# Shaping a minibinder interface on a YhcG N-terminal domain

The surface covered by the binder was largely helical, formed by a long helix near the start of the target chain together with neighbouring loops and helices. It offered a mixture of hydrophobic, small polar and charged side chains. The target was a bacterial YhcG N-terminal domain-containing protein, and its partner was a helical minibinder of 93 residues.

Target sequence: MKALKNNDLYSEIRNVLINSRNETYRAVNTTIIRCYHEIGRIIVEKEQNGNLYAEYGKGVLKELAIKLTEEFGSGFDRSNLSNMRKFYLLYPNFDAVRQNLTWTHYRTVLKIEDKAERDWYLEEASKEGWSSRQLSRQISLLKPEISPAFEMTVLD

Starting binder sequence: SSEEVDFEEALMKLARKLAQVLGPGFEDDDADLREFLEDNGLLEEGIKPSKEIVIMFANAILAAVNKNPYYSKELKEKTSKFVNKVLEQVKSQ

Predicted structure:
């Protein structure tokens, strides 16, 4: 078997076509995440009228979730609305959203308080192509206080 | 006549169509497609998805496919026809 060096043109065109399919996948992801980001923005702006740091009662999101579920069905439970709200608060600039990541990737990192650490996990997941489950596992291995802990050995 | 549109099945129909458009190398069995839907918050085990979730996903597919300059006009038209038929059934509820 021999290498097909005279197929450099074929390989380049093939990569464009494959990348084009990946761009469509990323566009679907981005559209979905943009919808959740916009919902988060609306919740934040309506709740923050006059006092940005006022305590938000559980009743506001709970009532919203009940009404949205009654009118539109599932998918708008309180937990997901709270995550959409937090997503907007932490990432108000949608242009910074990574197109090859899904809503669950972002939802998973929202529990990490440190911005630099959150961004590191998102960068690694994007670069290494981690699924949301792989991302969650990586967070568990490096941050045992967030999930059931195993003894970790610090290596220098 | 059907009594009620199954929104979960509508999501699965849309996901299968997206996988067909994306071509070989993308997950195309139902388990992988359910994982994709769950990863995007469109589906949760034991919870019936909303009509609005189906509409959002359908519109995301239409926008992404029609935006791609490497897809043929025929593919874009066939995809739009399929997705719009799902939308008609869903919106009639």
């Amino acid at each position: 078997m021999k290498a097909l060096k005279n197929n450099d043109l074929y390989s380049e065109i093939r990569n464009v076509l494959i990348n084009s399919r990946n761009e469509t996948y990323r566009a679907v992801n981005t559209t979905i995440i943009r919808c959740y980001h916009e919902i988060g923005r609306i919740i934040v702006e309506k709740e923050q009228n006059g006092n940005l740091y006022a305590e938000y009662g559980k009743g506001v999101l709970k009532e919203l979730a009940i009404k949205l579920t009654e009118e539109f069905g599932s998918g708008f439970d309180r937990s997901n609305l709270s995550n959409m709200r937090k997503f907007y608060l932490l990432y108000p600039n949608f242009d910074a959203v990574r197109q090859n990541l899904t809503w669950t990737h972002y939802r998973t990192v929202l529990k990490i308080e440190d911005k630099a650490e959150r961004d590191w996990y998102l960068e690694e997941a994007s670069k290494e192509g981690w699924s949301s489950r792989q991302l969650s596992r990586q967070i568990s291995l490096l941050k045992p206080e967030i999930s059931p802990a195993f003894e970790m050995t610090v290596l220098d | 006549s059907s009594e009620e549109v199954d929104f979960e099945e509508a999501l699965m129909k849309l996901a299968r169509k997206l996988a067909q458009v994306l071509g070989p190398g993308f997950e195309d069995d139902d388990a992988d497609l359910r994982e994709f839907l769950e990863d995007n918050g469109l589906l949760e085990e034991g919870i019936k998805p909303s009509k609005e979730i189906v509409i959002m996903f359908a519109n995301a597919i239409l926008a992404a496919v029609n935006k791609n300059p490497y897809y043929s006009k025929e593919l874009k038209e066939k995809t739009s026809k399929f997705v719009n038929k799902v939308l008609e059934q869903v919106k009639s509820q």

All structures and effects on binding were computed predictions, not measurements. Each mutant was compared with the parent sequence, meaning the best design at that point, and its substitutions were carried forward only if it improved on that parent.

## The binder's helices and the loop after helix 3

With L18A, A64V, Y71F and V83I, the modelled complex seemed more loosely bound than with the starting sequence. The substitutions shortened a hydrophobic side chain in helix 1, enlarged others in helices 3 and 4, and removed a hydroxyl from a loop. Neither design could be placed reliably on the target, so contacts could not explain the decline.

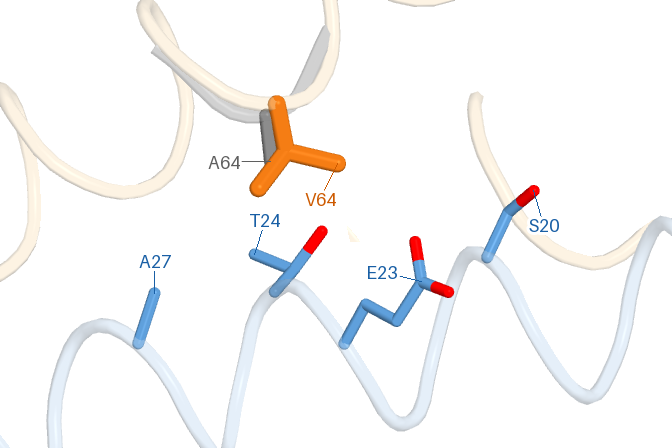
A64V near target Ser20, Glu23, Thr24 and Ala27, with the old binder laid onto the new pose; close-ups show the old side chain in gray, the new one in orange and target residues in blue. In every panel, a dashed line is a polar contact in that particular model; only those that persist from model to model count as bonds in the text.

With D39R and I61V, the predicted association with the target deteriorated. One substitution reversed a charge in helix 2 and the other trimmed a side chain in helix 3. The binding mode remained uncertain, and their effects could not be separated.

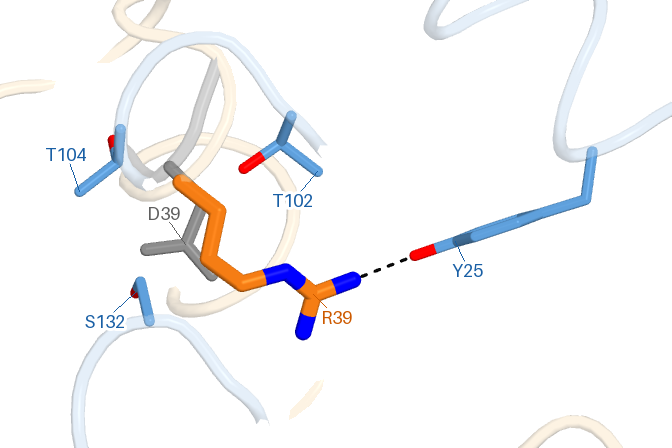
D39R beside target Tyr25, Thr102, Thr104 and Ser132.

Y70N was predicted to leave the binder sticking to the target much as before. It exchanged an aromatic loop residue for a small amide, but neither version had a dependable pose to interpret.

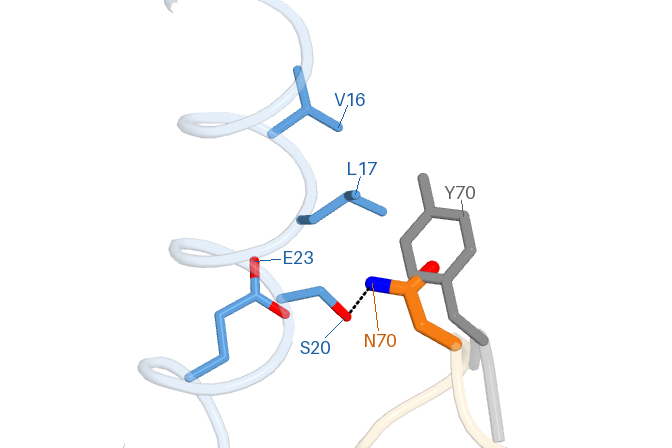
Y70N beside target Val16, Leu17, Ser20 and Glu23.

## The face of the target's long helix

Applied to the starting binder, N40L was predicted to be highly beneficial for binding. The binder now adopted a credible pose, in which Leu40 of helix 2 rested against target Asn29 and Ile32. Leucine is close to asparagine in size but needs no hydrogen-bond partners when buried, which probably suited the surface around Ile32. This mutant became the parent sequence.

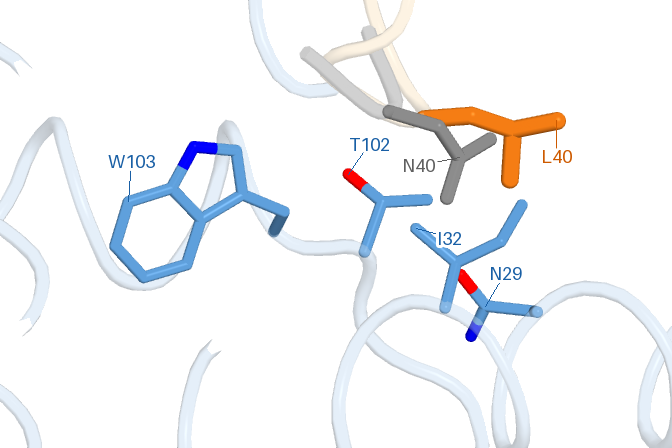
N40L among target Asn29, Ile32, Thr102 and Trp103.

Adding L22D was expected to make binding weaker. In helix 1, Leu22 had lain against target Arg21, Thr24 and Tyr25, whereas aspartate kept only Arg21, with which it formed a salt bridge. Binder Leu18 and Met56 also lost their packing against target Val28 and Tyr36, respectively. The ion pair apparently could not compensate for the nonpolar contact given up.

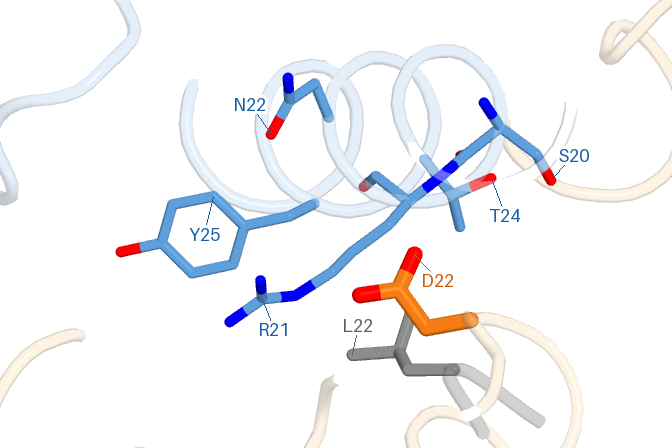
L22D beside target Arg21, Thr24 and Tyr25.

With L22W, E38L, L42Y and A60Y, the modelled complex seemed far more loosely bound, and its pose became unreliable. In the parent, Ala60 of helix 3 had fitted against target Val28 and Thr31, Leu42 had met target Ile32, and Glu38 had paired with target Arg133. Large rings at positions 22 and 60 may have crowded the interface while leucine removed the salt bridge, although no single cause was isolated.

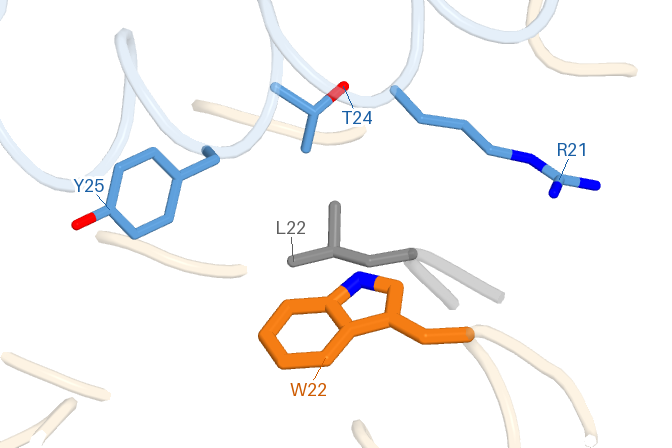
L22W near target Arg21, Thr24 and Tyr25, with the mutant laid onto the earlier design's pose.

## The polar margins and the hydrophobic centre

With E35R, F36Y, E38K and N68D, the computed association deteriorated. Glu35 and Glu38 of helix 2 had both formed salt bridges with target Arg133. In the mutant, binder Arg35 brought a like charge close to that arginine, and Lys38 only grazed target Thr104 and Arg107. Binder Tyr36 gained a hydrogen bond to target Asn29, while Asp68 still bonded to target Ser20 and Thr24 but lost the bond to the Ser20 backbone. Charge repulsion was a plausible contributor to the decline.

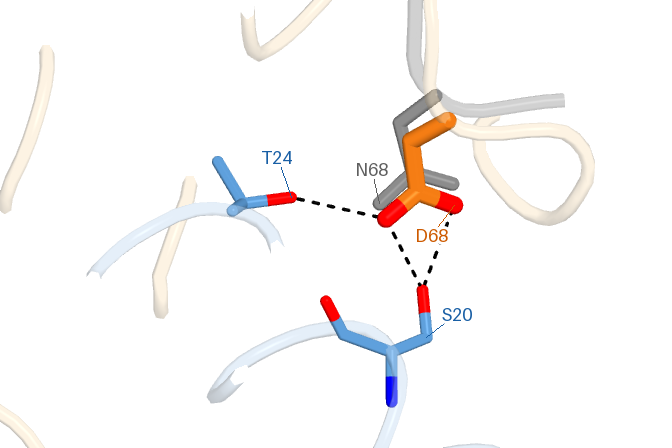
N68D beside target Ser20 and Thr24.

Together, L22P, E38Q, I61K and Y71M were predicted to make the binder stick far less tightly. No trustworthy pose remained. Proline may have distorted helix 1, glutamine lacked the charge that had paired with target Arg133, and lysine introduced a charge where Ile61 had skimmed target Val28. Methionine also lacked the hydroxyl of Tyr71, a residue that had hydrogen-bonded to target Thr24. Any of these could have contributed.

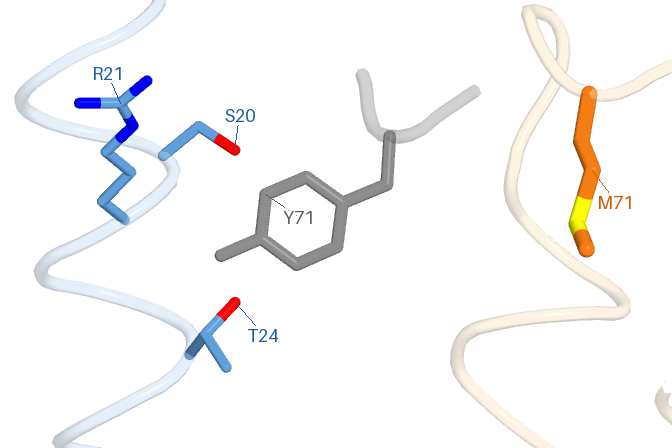
Y71M near target Ser20, Arg21 and Thr24, with the mutant laid onto the earlier design's pose.

The combination of L18I, F36V, I53W and F57M was predicted to be severely detrimental to binding. Binder Leu18 and Phe57 had covered target Val28, Phe36 had leaned on target Tyr25, and Ile53 had met target Phe76. All the replacements were hydrophobic, yet the mutant could not be positioned with confidence, suggesting that side-chain shape mattered here as well.

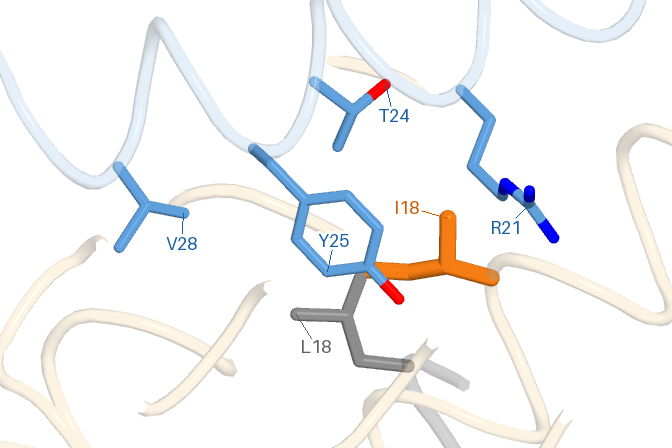
L18I beside target Arg21, Thr24, Tyr25 and Val28.

Adding D39S, E52F, N68Q and Y71H was expected to weaken binding. Binder Asp39 had hydrogen-bonded to target Thr102, Thr104 and Ser132, whereas serine retained only its backbone bond to Thr102. Gln68 and His71 lost the loop's hydrogen bonds to target Ser20 and Thr24. Binder Phe52 reached target Phe76 as well as Phe72, but this and other gains were apparently outweighed by the polar losses.

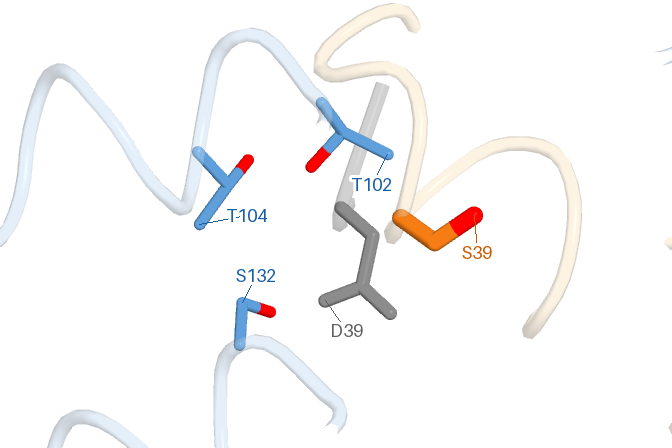
D39S beside target Thr102, Thr104 and Ser132.

## The target loops around Phe76 and Thr102

With I47K and S50A, the modelled complex seemed more tightly bound. Both positions lay in the loop between binder helices 2 and 3. Ile47 had scarcely reached target Ser74, whereas lysine formed a salt bridge with target Asp77. Ala50 gave up the serine's hydrogen bond to the backbone of target Phe72 but nestled against both Phe72 and Phe76. Charge pairing and added packing may each have helped, and both substitutions entered the parent sequence.

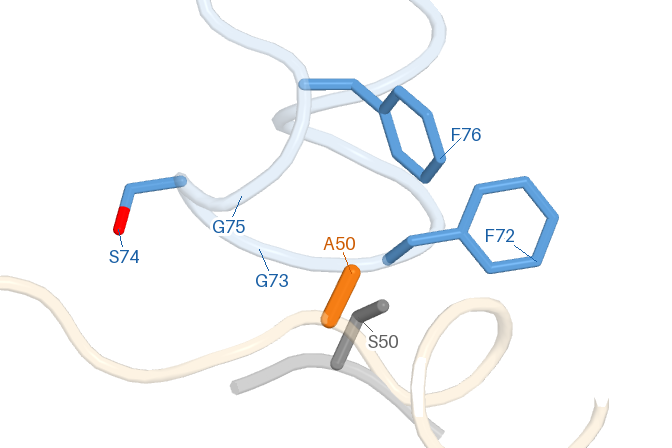
S50A beside the target segment from Phe72 to Phe76.

With E38D, the predicted association seemed to hold. The shorter acid kept its backbone hydrogen bond to target Thr104 but lost the salt bridge to Arg133, which suggested that this particular ion pair was dispensable. The parent retained Glu38.

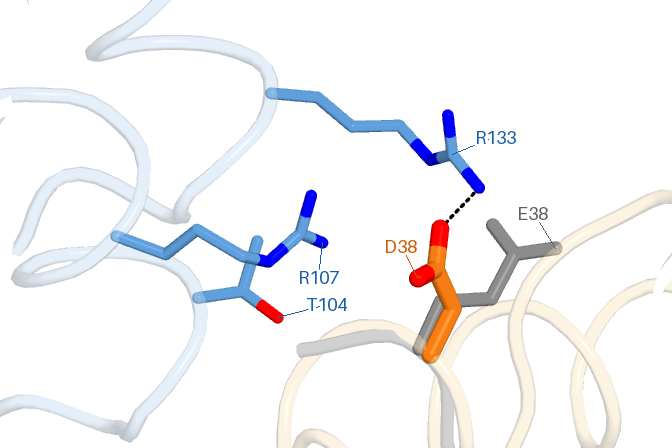
E38D beside target Thr104, Arg107 and Arg133.

D39E was predicted to make the binder stick more tightly. Glutamate preserved backbone hydrogen bonds to target Thr102 and Thr104 and the bond to Ser132, while adding bonds to Thr102, His105 and the Ser132 backbone. The extra methylene probably let the same charge reach further into this polar site. The substitution was carried forward.

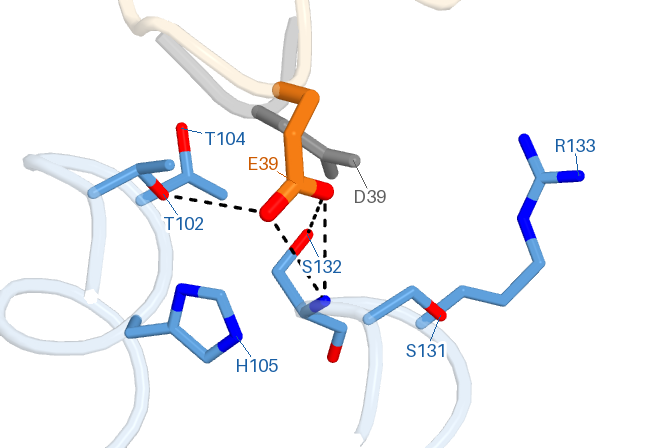
D39E among target Thr102, Thr104, His105 and Ser132.

## Along the target helix from Val16 to Ile32

Applied to this parent, Y70N was predicted to be neutral for binding. Tyr70 had rested on target Val16 and Ser20, whereas asparagine touched only Ser20. The ring seemed to contribute little at this edge, and the parent was left unchanged.

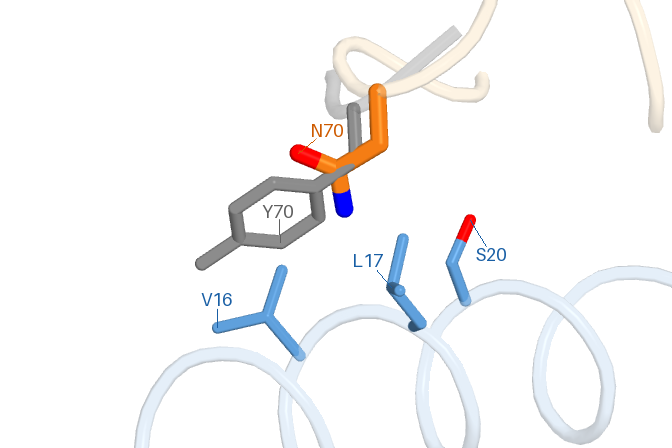
Y70N beside target Val16, Leu17 and Ser20.

Adding Q20K was expected to make little difference to binding. Neither glutamine nor lysine at this helix 1 position made lasting contact with the target. The hydrogen bond from binder Tyr71 to target Thr24 disappeared without evident cost.

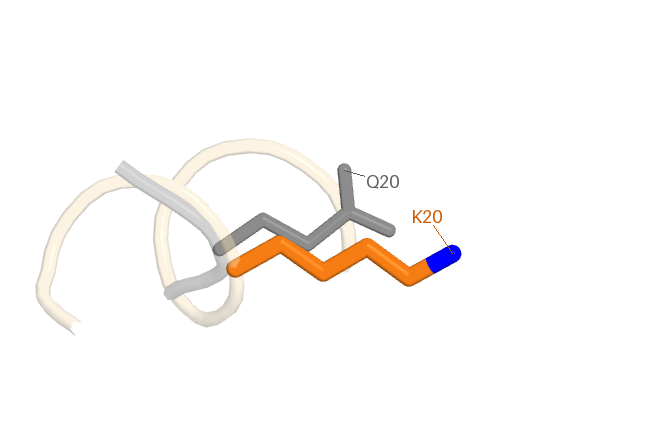
Q20K, with no target residue close enough to be drawn.

With L18F, P24K, Y70N and V86I, the modelled complex seemed more tightly bound. Phe18 spanned target Tyr25 and Val28, where leucine had met only Val28. Asn70 now lay against target Leu17 and hydrogen-bonded to Ser20, while binder Lys24 and Ile86 made no persistent target contact. Elsewhere, binder Lys47 gained a hydrogen bond to target Asn80. Because Y70N alone had been neutral, the broader packing of Phe18 was an attractive but unproven explanation. All four substitutions passed into the parent sequence.

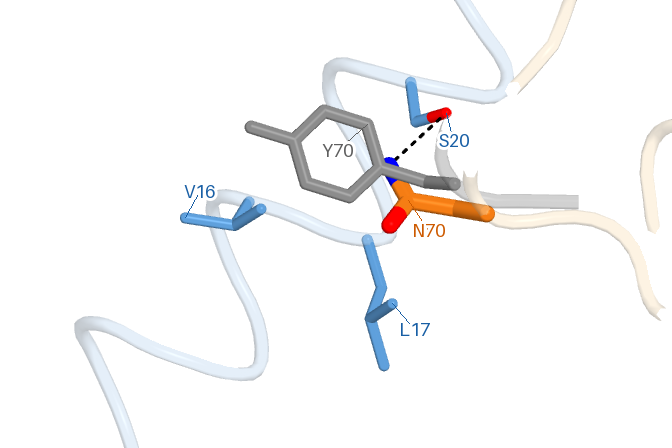
Y70N in the combined mutant, beside target Val16, Leu17 and Ser20.

With L42Y, the computed association held roughly steady. Tyrosine preserved this loop position's contact with target Ile32, and it also reached Val28 and hydrogen-bonded to its backbone. Binder Leu40, however, lost its own contact with Ile32, so gains and losses may have cancelled. The parent kept Leu42.

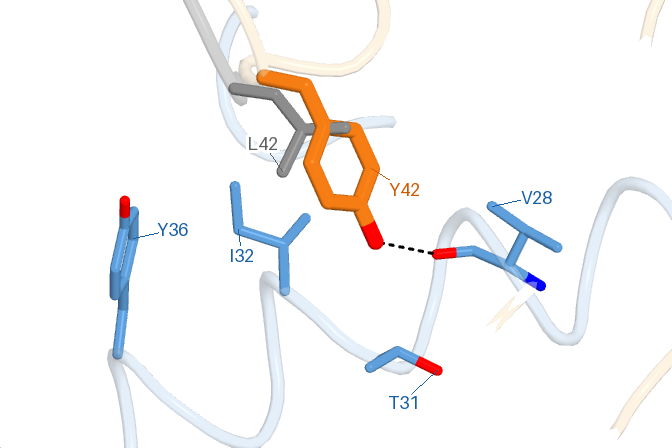
L42Y beside target Val28, Thr31, Ile32 and Tyr36.

## The interface as a whole

The best design carried L18F, P24K, D39E, N40L, I47K, S50A, Y70N and V86I. It was predicted to bind far better than the starting sequence, through a confidently modelled interface.

Final binder sequence: SSEEVDFEEALMKLARKFAQVLGKGFEDDDADLREFLEELGLLEEGKKPAKEIVIMFANAILAAVNKNPNYSKELKEKTSKFVNKILEQVKSQ

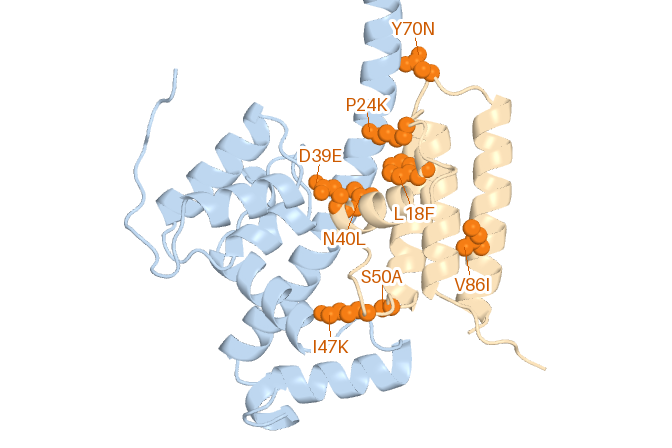
The final complex, with the target in pale blue, the binder in pale orange and side chains that differ from the start as orange spheres.

The predictions favored a well-fitted hydrophobic surface over target Tyr25, Val28 and Ile32. Leucine at binder position 40 had the clearest support, and leucine was preferred to aspartate at 22. Binder Phe18, Phe36, Ile53, Phe57 and a small Ala60 extended the nonpolar face, although these positions were varied only in groups.

Around this centre, the predictions favored complementary partners: glutamate at binder position 39 for the site around target Thr102 and Ser132, and Lys47 together with Ala50 for target Asp77 and Phe76. Less direct evidence supported an acid at position 35, facing target Arg133, and asparagine at 68, bonding to target Ser20 and Thr24. Aspartate at 38, tyrosine at 42, lysine at 20 and asparagine at 70 were each tolerated alone without benefit.

The predictions argued against combinations that brought positive charge towards target Arg133, put proline in helix 1, placed bulky rings at binder positions 22, 53 or 60, or sacrificed the hydrogen bonds made by positions 39 and 68.